Mutations in a minibinder against a DsrE family protein

The target was a DsrE family protein from Actinomycetota, possibly a single domain of it, with the sequence: MSDQTPTDAAGEPNTAPERAPAEAADPGRTIVLALGTAPKHGATVAALRLAHEAVQRGHQVAVYAYGDGVRVGAEGCPTGAYVREFIGEGADDGPVRWIVDGSDPRTSTQVPGVQRGDGSDLWRLIRAGDVVLGVTA

The starting minibinder, and the first parent, was: GPLKPGDSFTLTVIVPIGTKVRISVSLARDGDDVYDIVRIDVDGEIFDRIPALDLDGREPRPPKVELTVSEMVDPEGNRYTVYVLRVTIQ

A model of the two together, with the target as the first chain:
């Protein structure tokens, strides 16, 4: 994707600025992040940074956390606060969705906004997404 | 914590059949810090990873990357290209 620092802002007179479309064929993409690494793993940190940058570029991100990754959005984990902020409060239709593998016995209470799912949810994400990026140890 | 020489992880990229993907590996420098970059270009959209590295005083080196490319078919018959990269920090 070229360029795009999105610049929609509330301002006087509170209209969104018109974007100069280089190409009308460059809408935001849906990115699926299959996150299988533990909270402290360097690949997790890199994956979360990638997801954050994708959202800032106008993409939608759906995270599926599984394996060691089920802890990343857990209450009490240092990364949980980040996950909470990343999802945004109360926005089911926001640019971020976070689904944790609820079938994993290691899955504990998650921060608000995390949805519990299973493998059929992952297949739905893969079918709906433009690209899947997965990290495992 | 930061990735160190000898650490490895698997990066997987799944795209529908026909999607153009280019993967490249390089070093980047930000001041005195050196980072590995695995760059993934999907139909012109660039995704980078810049892991924090702990080189423990060693000279920076590009990571070792072992790439496997395959196809996957989902239960509904949709076809995907799968790129599996085993990335080892050096």
């Amino acid at each position: 994707m070229s360029d795009q620092t999105p610049t929609d802002a509330a301002g006087e007179p509170n209209t969104a600025p018109e974007r100069a479309p280089a190409e009308a064929a460059d809408p935001g993409r849906t990115i699926v992040l299959a996150l299988g690494t533990a909270p402290k793993h360097g690949a997790t940190v890199a994956a979360l940074r990638l997801a954050h940058e994708a959202v800032q570029r106008g993409h939608q991100v759906a995270v599926y956390a599984y394996g060691d990754g089920v802890r990343v959005g857990a209450e009490g984990c240092p990364t949980g606060a980040y996950v909470r902020e990343f999802i945004g409060e109360g926005a089911d239709d926001g640019p971020v969705r976070w689904i944790v593998d609820g079938s994993d016995p290691r899955t504990s209470t998650q921060v608000p906004g995390v949805q519990r799912g299973d493998g059929s949810d992952l297949w739905r994400l893969i079918r709906a997404g433009d690209v899947v990026l997965g990290v495992t140890a | 914590g930061p990735l160190k020489p000898g650490d490895s992880f698997t990066l997987t990229v799944i795209v529908p059949i026909g999607t153009k993907v280019r993967i490249s590996v390089s070093l980047a420098r930000d001041g005195d810090d050196v980072y590995d970059i695995v760059r993934i270009d999907v139909d012109g959209e660039i995704f980078d990873r810049i892991p924090a590295l702990d080189l423990d005083g060693r000279e920076p080196r590009p990571p070792k990357v072992e790439l496997t490319v395959s196809e996957m078919v989902d239960p509904e018959g949709n076809r995907y290209t799968v790129y599996v990269l085993r990335v080892t920090i050096q």

All structures and binding outcomes described here were computed, not measured.

Variant 1 carried the binder mutation I14F, and predicted binding was far weaker than for the parent. I14, in the binder's first strand, had formed a backbone hydrogen bond with target V132 and rested against that residue. Phenylalanine kept both interactions, but the pose shifted and binder E45 lost its packing against target H59. The larger ring may have been hard to accommodate without moving the paired strands. The parent was kept.

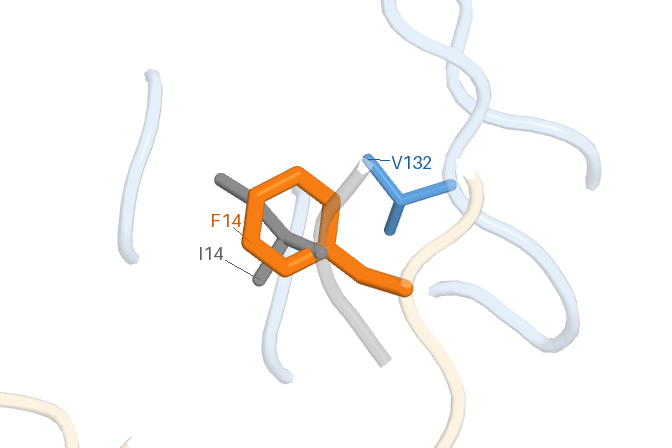
Binder mutation I14F beside target V132, with the old side chain in gray, the new one in orange and the target in blue. Each close-up shows one of several predicted models, with close polar atoms joined by dashes; the text follows the consensus of the predictions, so the two can differ.

Variant 2 combined V15W, G44F and F47E. It ranked far lower than the parent and was dropped. In the parent, V15 in strand 1 had touched target V131, loop residue G44 had made no steady contact, and F47 in strand 4 had lain against target I31, V131 and L133. The variant could not be placed reliably on the target, so its contacts were unknown. A charge on that hydrophobic patch or a bulky tryptophan beside the strand pairing could each have been costly, but no mutation was tested alone.

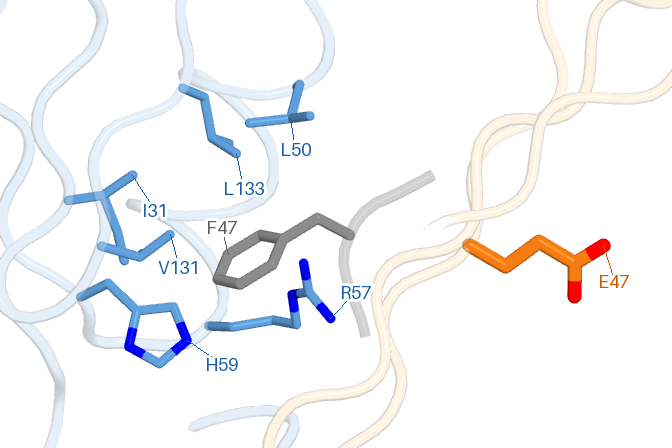
F47E, with the variant laid onto the parent's pose, near target I31, L50, R57, H59, V131 and L133.

With I46Y, M72F and P75T in variant 3, the modelled interface deteriorated sharply, and the parent stayed. Y46 in strand 4 retained the backbone hydrogen bond to target R57, and F72 in strand 5 still met target W123. Loop residue 75 exchanged its contact with W123 for a glancing one with target R127. The pose moved, bringing binder P51 against target A46. Added aromatic bulk or a loop loosened by losing proline might have been responsible, though the contacts did not single out a cause.

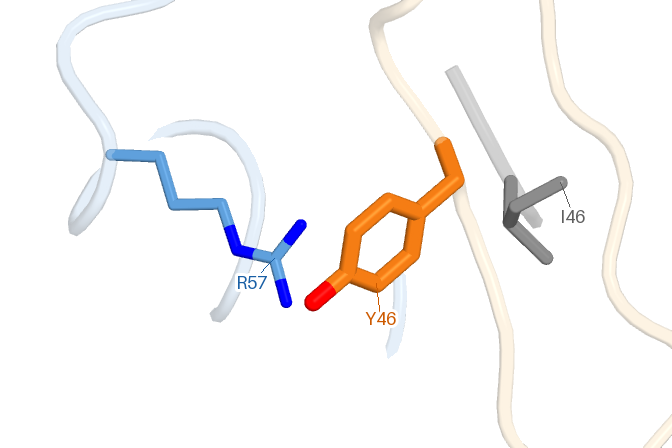
I46Y shown with target R57.

Variant 4, E76F, was expected to reduce affinity and was not kept. In the parent, this loop glutamate had lain against target R127 and formed a salt bridge with it. Phenylalanine preserved the contact but could not pair with the charge. A new hydrogen bond from the backbone of binder V42 to target R29 apparently did not compensate, suggesting that the negative charge at position 76 was useful.

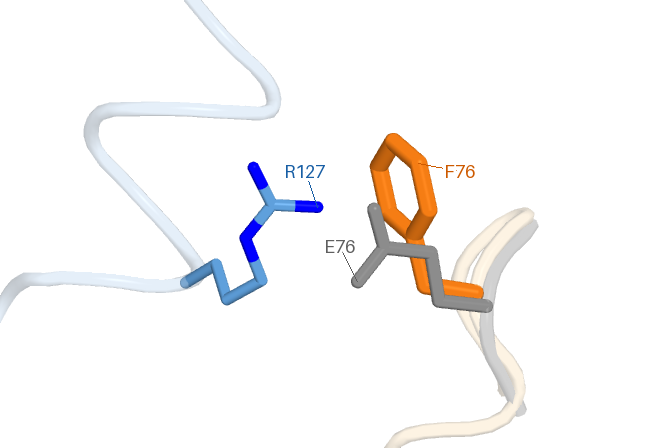
E76F shown with target R127.

Variant 5 introduced I50K, and predicted binding was stronger. This loop position lay at the margin of the interface: isoleucine had only grazed the target's R49, and lysine grazed target A46 as well. The larger changes came elsewhere as the pose shifted. Binder L3 reached target H41, binder L11 met target V135, and binder A52 formed a backbone hydrogen bond with target G42. The benefit may have come from this reseating, since the lysine's own contacts explained little. This variant became the parent.

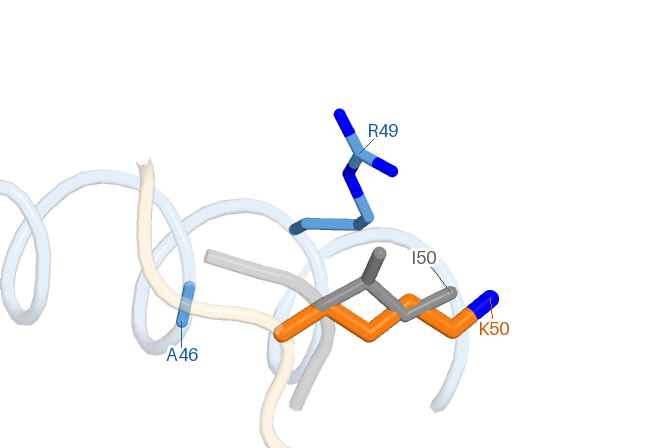
I50K near target A46 and R49, with the old binder laid onto the new pose.

Variant 6 added S24T, D36Y and R49M, and the modelled interface improved. Positions 24 and 36, in strands 2 and 3, had no steady target contact before or after. Binder R49 in strand 4 had leaned on target L50, whereas methionine settled against target A43, A46 and V135. The pose shifted again: binder F47 gained target H59 and lost L133, and the recent contacts of binder L3 with H41 and L11 with V135 disappeared. A flexible nonpolar chain plausibly suited the alanine and valine surface better than arginine, although R49M was not tested alone. All three mutations joined I50K in the new parent.

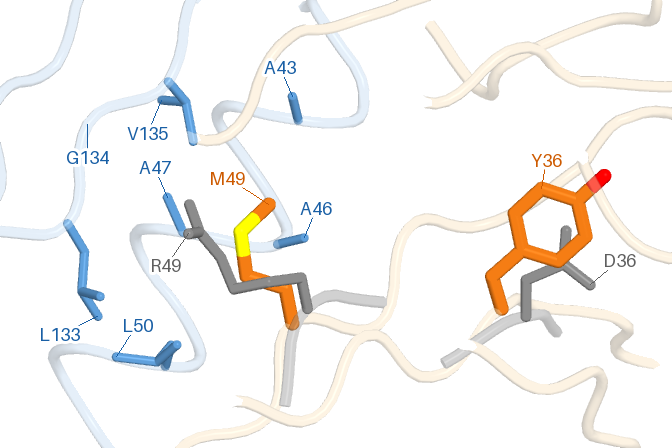
R49M and D36Y shown with target A43, A46, A47, L50, L133, G134 and V135.

Variant 7, V13I, ranked about level with the parent, which was retained. Both side chains at this strand 1 position rested against target L133. The site appeared to have room for a slightly larger branched hydrophobic residue without rewarding it.

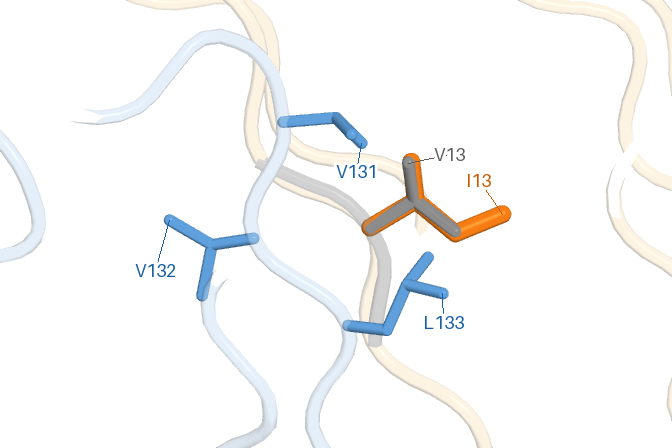
V13I beside target V131, V132 and L133.

In variant 8, D74V left predicted binding essentially unchanged and was not adopted. Valine at this strand 5 position touched target W123 as aspartate had, while neighbouring binder P75 lost its contact with that tryptophan. The charge at position 74 therefore seemed dispensable.

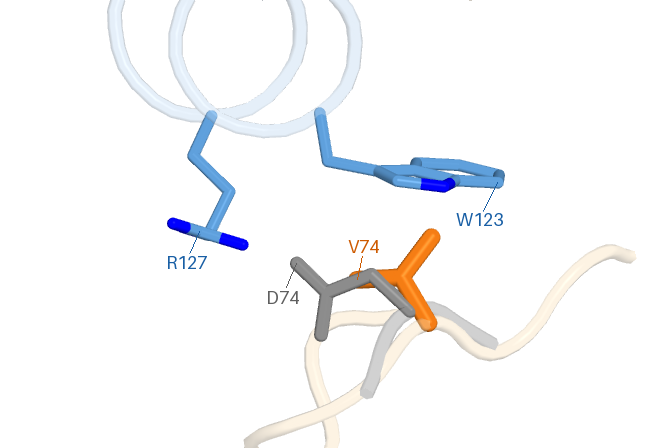
D74V shown with target W123 and R127.

Variant 9 carried G1D, and the modelled interface neither improved nor deteriorated. The binder's first residue kept its backbone hydrogen bonds with target K40 and G42. These required no particular side chain, which probably explained the tolerance, and no salt bridge to K40 appeared. The parent kept its glycine.

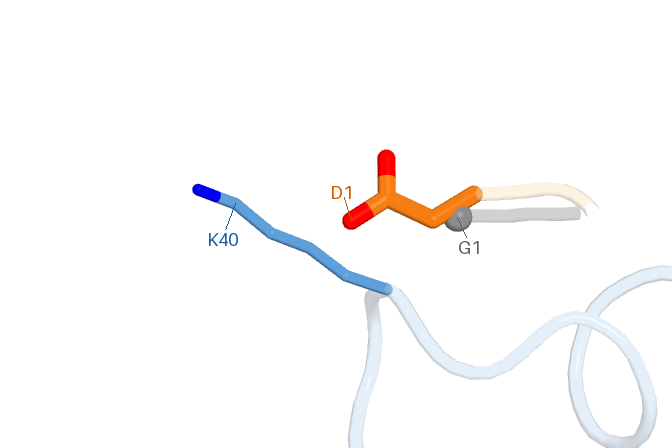
G1D shown with target K40.

F47L, in variant 10, was expected to have little effect on affinity, so the parent stood. Phenylalanine had contacted target I31, L50 and H59; leucine held on to I31 and L50 but no longer reached the histidine. An aromatic ring was apparently unnecessary when another hydrophobic side chain covered these aliphatic residues.

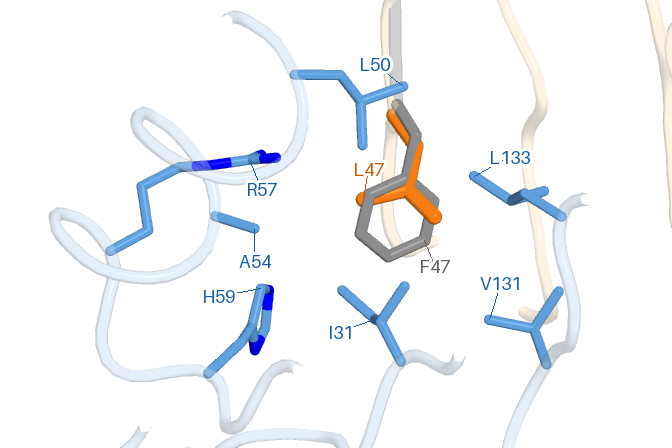
F47L among target I31, L50, A54, R57, H59, V131 and L133.

Variant 11 made the mutation E45D and ranked about the same as the parent. From strand 4, glutamate had touched target R29 and H59, hydrogen bonded to H59 and formed a salt bridge with target R57. The shorter aspartate gave up H59 and R57 but stayed against R29 and formed a salt bridge there. Binder F47 also gained target A54, and binder M49 gained target L50. With arginines available for either acid, the exchanges may have balanced. The mutation was not carried forward.

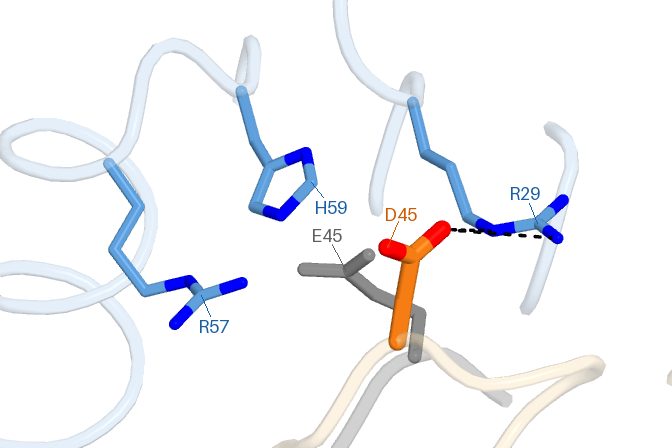
E45D shown with target R29, R57 and H59.

For variant 12, D48M, predicted binding was similar to the parent's. Either residue at this strand 4 position only brushed target L50, so the added hydrophobic surface seemed to find little to cover. A new contact between binder I40 and target L133 brought no evident benefit, and the parent remained.

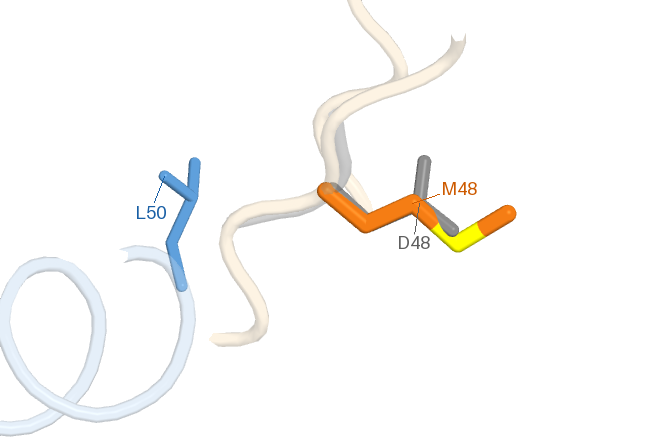
D48M shown with target L50.

Variant 13 introduced P51H, and the modelled interface held steady. The loop proline had touched target A46, and histidine reached both A46 and A43. Binder M49 meanwhile left A43 for target A47, L50 and L133. The two binder residues appeared to redistribute themselves over the nonpolar surface without a net gain, and proline was kept.

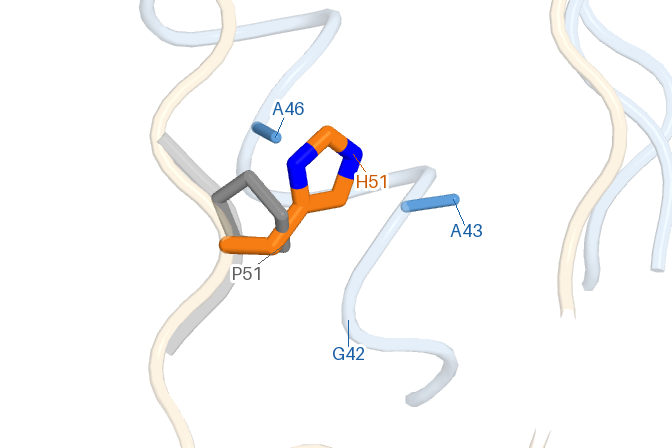
P51H near target G42, A43 and A46.

Variant 14, P75L, ranked alongside the parent and did not replace it. Proline had rested on target W123, while leucine made no steady contact. That contact thus seemed expendable, which also made its loss an unlikely sole explanation for variant 3.

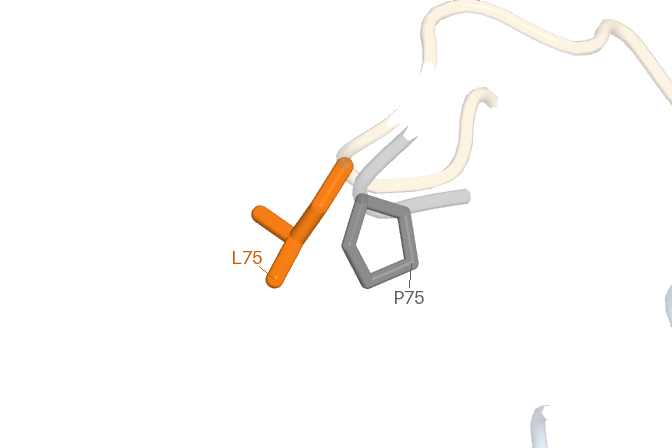
P75L, with the old binder laid onto the new pose and no target residue close enough to be drawn.

Variant 15 combined L3R, I46M and F47Q, and predicted binding was far weaker. Loop residue 3 still touched target G42 and, as arginine, added a hydrogen bond to target H41. M46 kept the backbone bond to target R57. Q47 retained target I31 but lost L50 and H59, and binder E45 lost its hydrogen bond to H59. New contacts from binder I40 to target L133 and binder M49 to target L50 did not rescue the variant, which was dropped. A polar residue at position 47 was a plausible cause, consistent with the tolerated leucine and the poor result of the variant containing F47E. However, neither polar substitution was isolated, and both variants that changed I46 had also fared badly.

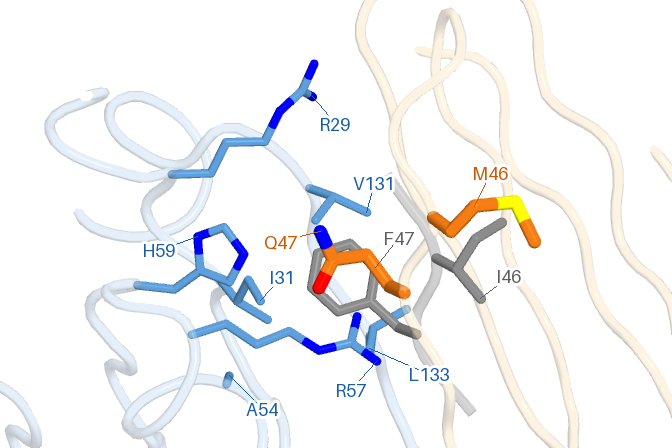
F47Q and I46M shown with target R29, I31, A54, R57, H59, V131 and L133.

In variant 16, T12L was expected to leave affinity about where it was. Leucine preserved this strand 1 residue's backbone hydrogen bond and packing with target G134. Binder T10 gained packing against target T136, and binder I40 and F47 both met target L133, without a clear benefit. Position 12 seemed to act mainly through its backbone, and threonine stayed.

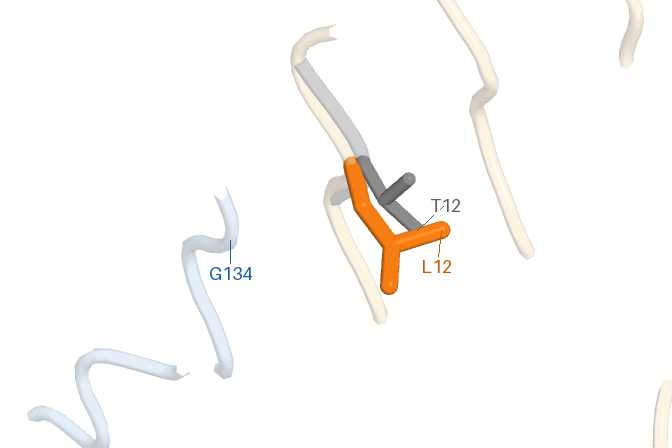
T12L shown with target G134.

Variant 17 carried P16N and ranked much as the parent did. Proline in strand 1 had only skimmed target D130, and asparagine had no steady contact, suggesting that the position contributed little to the interface. The parent was retained.

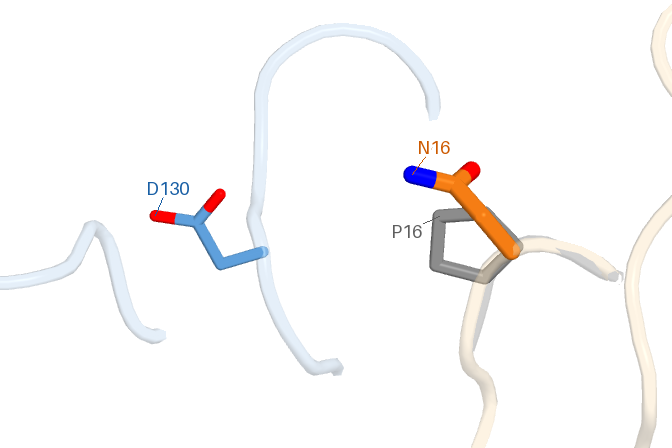
P16N shown with target D130.

The best design overall was variant 6, which carried S24T, D36Y, R49M and I50K. It ranked far higher than the starting design, and its interface was predicted with confidence.

Its sequence was: GPLKPGDSFTLTVIVPIGTKVRITVSLARDGDDVYYIVRIDVDGEIFDMKPALDLDGREPRPPKVELTVSEMVDPEGNRYTVYVLRVTIQ

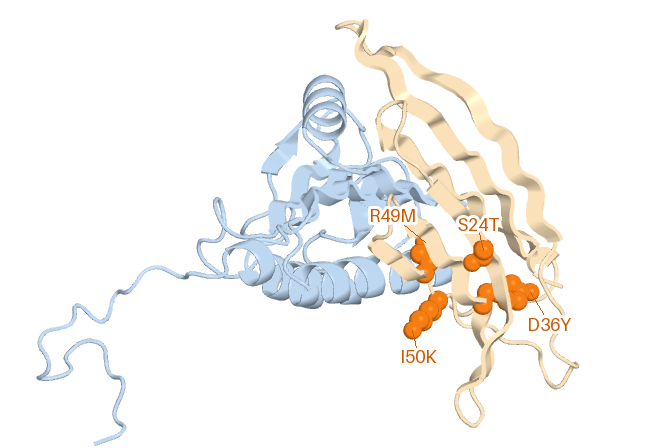
The whole final complex, with the target in pale blue, the binder in pale orange and the side chains that differ from the start as orange spheres.

The predictions favored a binder whose first strand paired with the target's, through backbone hydrogen bonds from binder T10, T12 and I14 to target T136, G134 and V132. Modest aliphatic side chains accompanied this pairing: valine or isoleucine at position 13, isoleucine at 14 and valine at 15. Beside it, the favored design covered the nonpolar surface of the target's helix and strands with a hydrophobic residue at binder position 47, where phenylalanine and leucine both served, and with methionine at 49, whose benefit was inferred from a combined variant. Lysine was preferred to isoleucine at binder position 50.

Around this core, the predictions favored acids facing target arginines: glutamate at binder position 76 for R127, and glutamate or aspartate at 45 for R57 or R29. Binder M72 and Y80 covered target W123 and I126, while the single mutations at binder positions 1, 12, 16, 48, 51, 74 and 75 made little difference. The clearest things to avoid were phenylalanine at 14 and trading the salt bridge at 76 for a ring. Polar residues at 47 and replacements at 15, 46 or 72 were also suspect, but only on the evidence of combined mutations.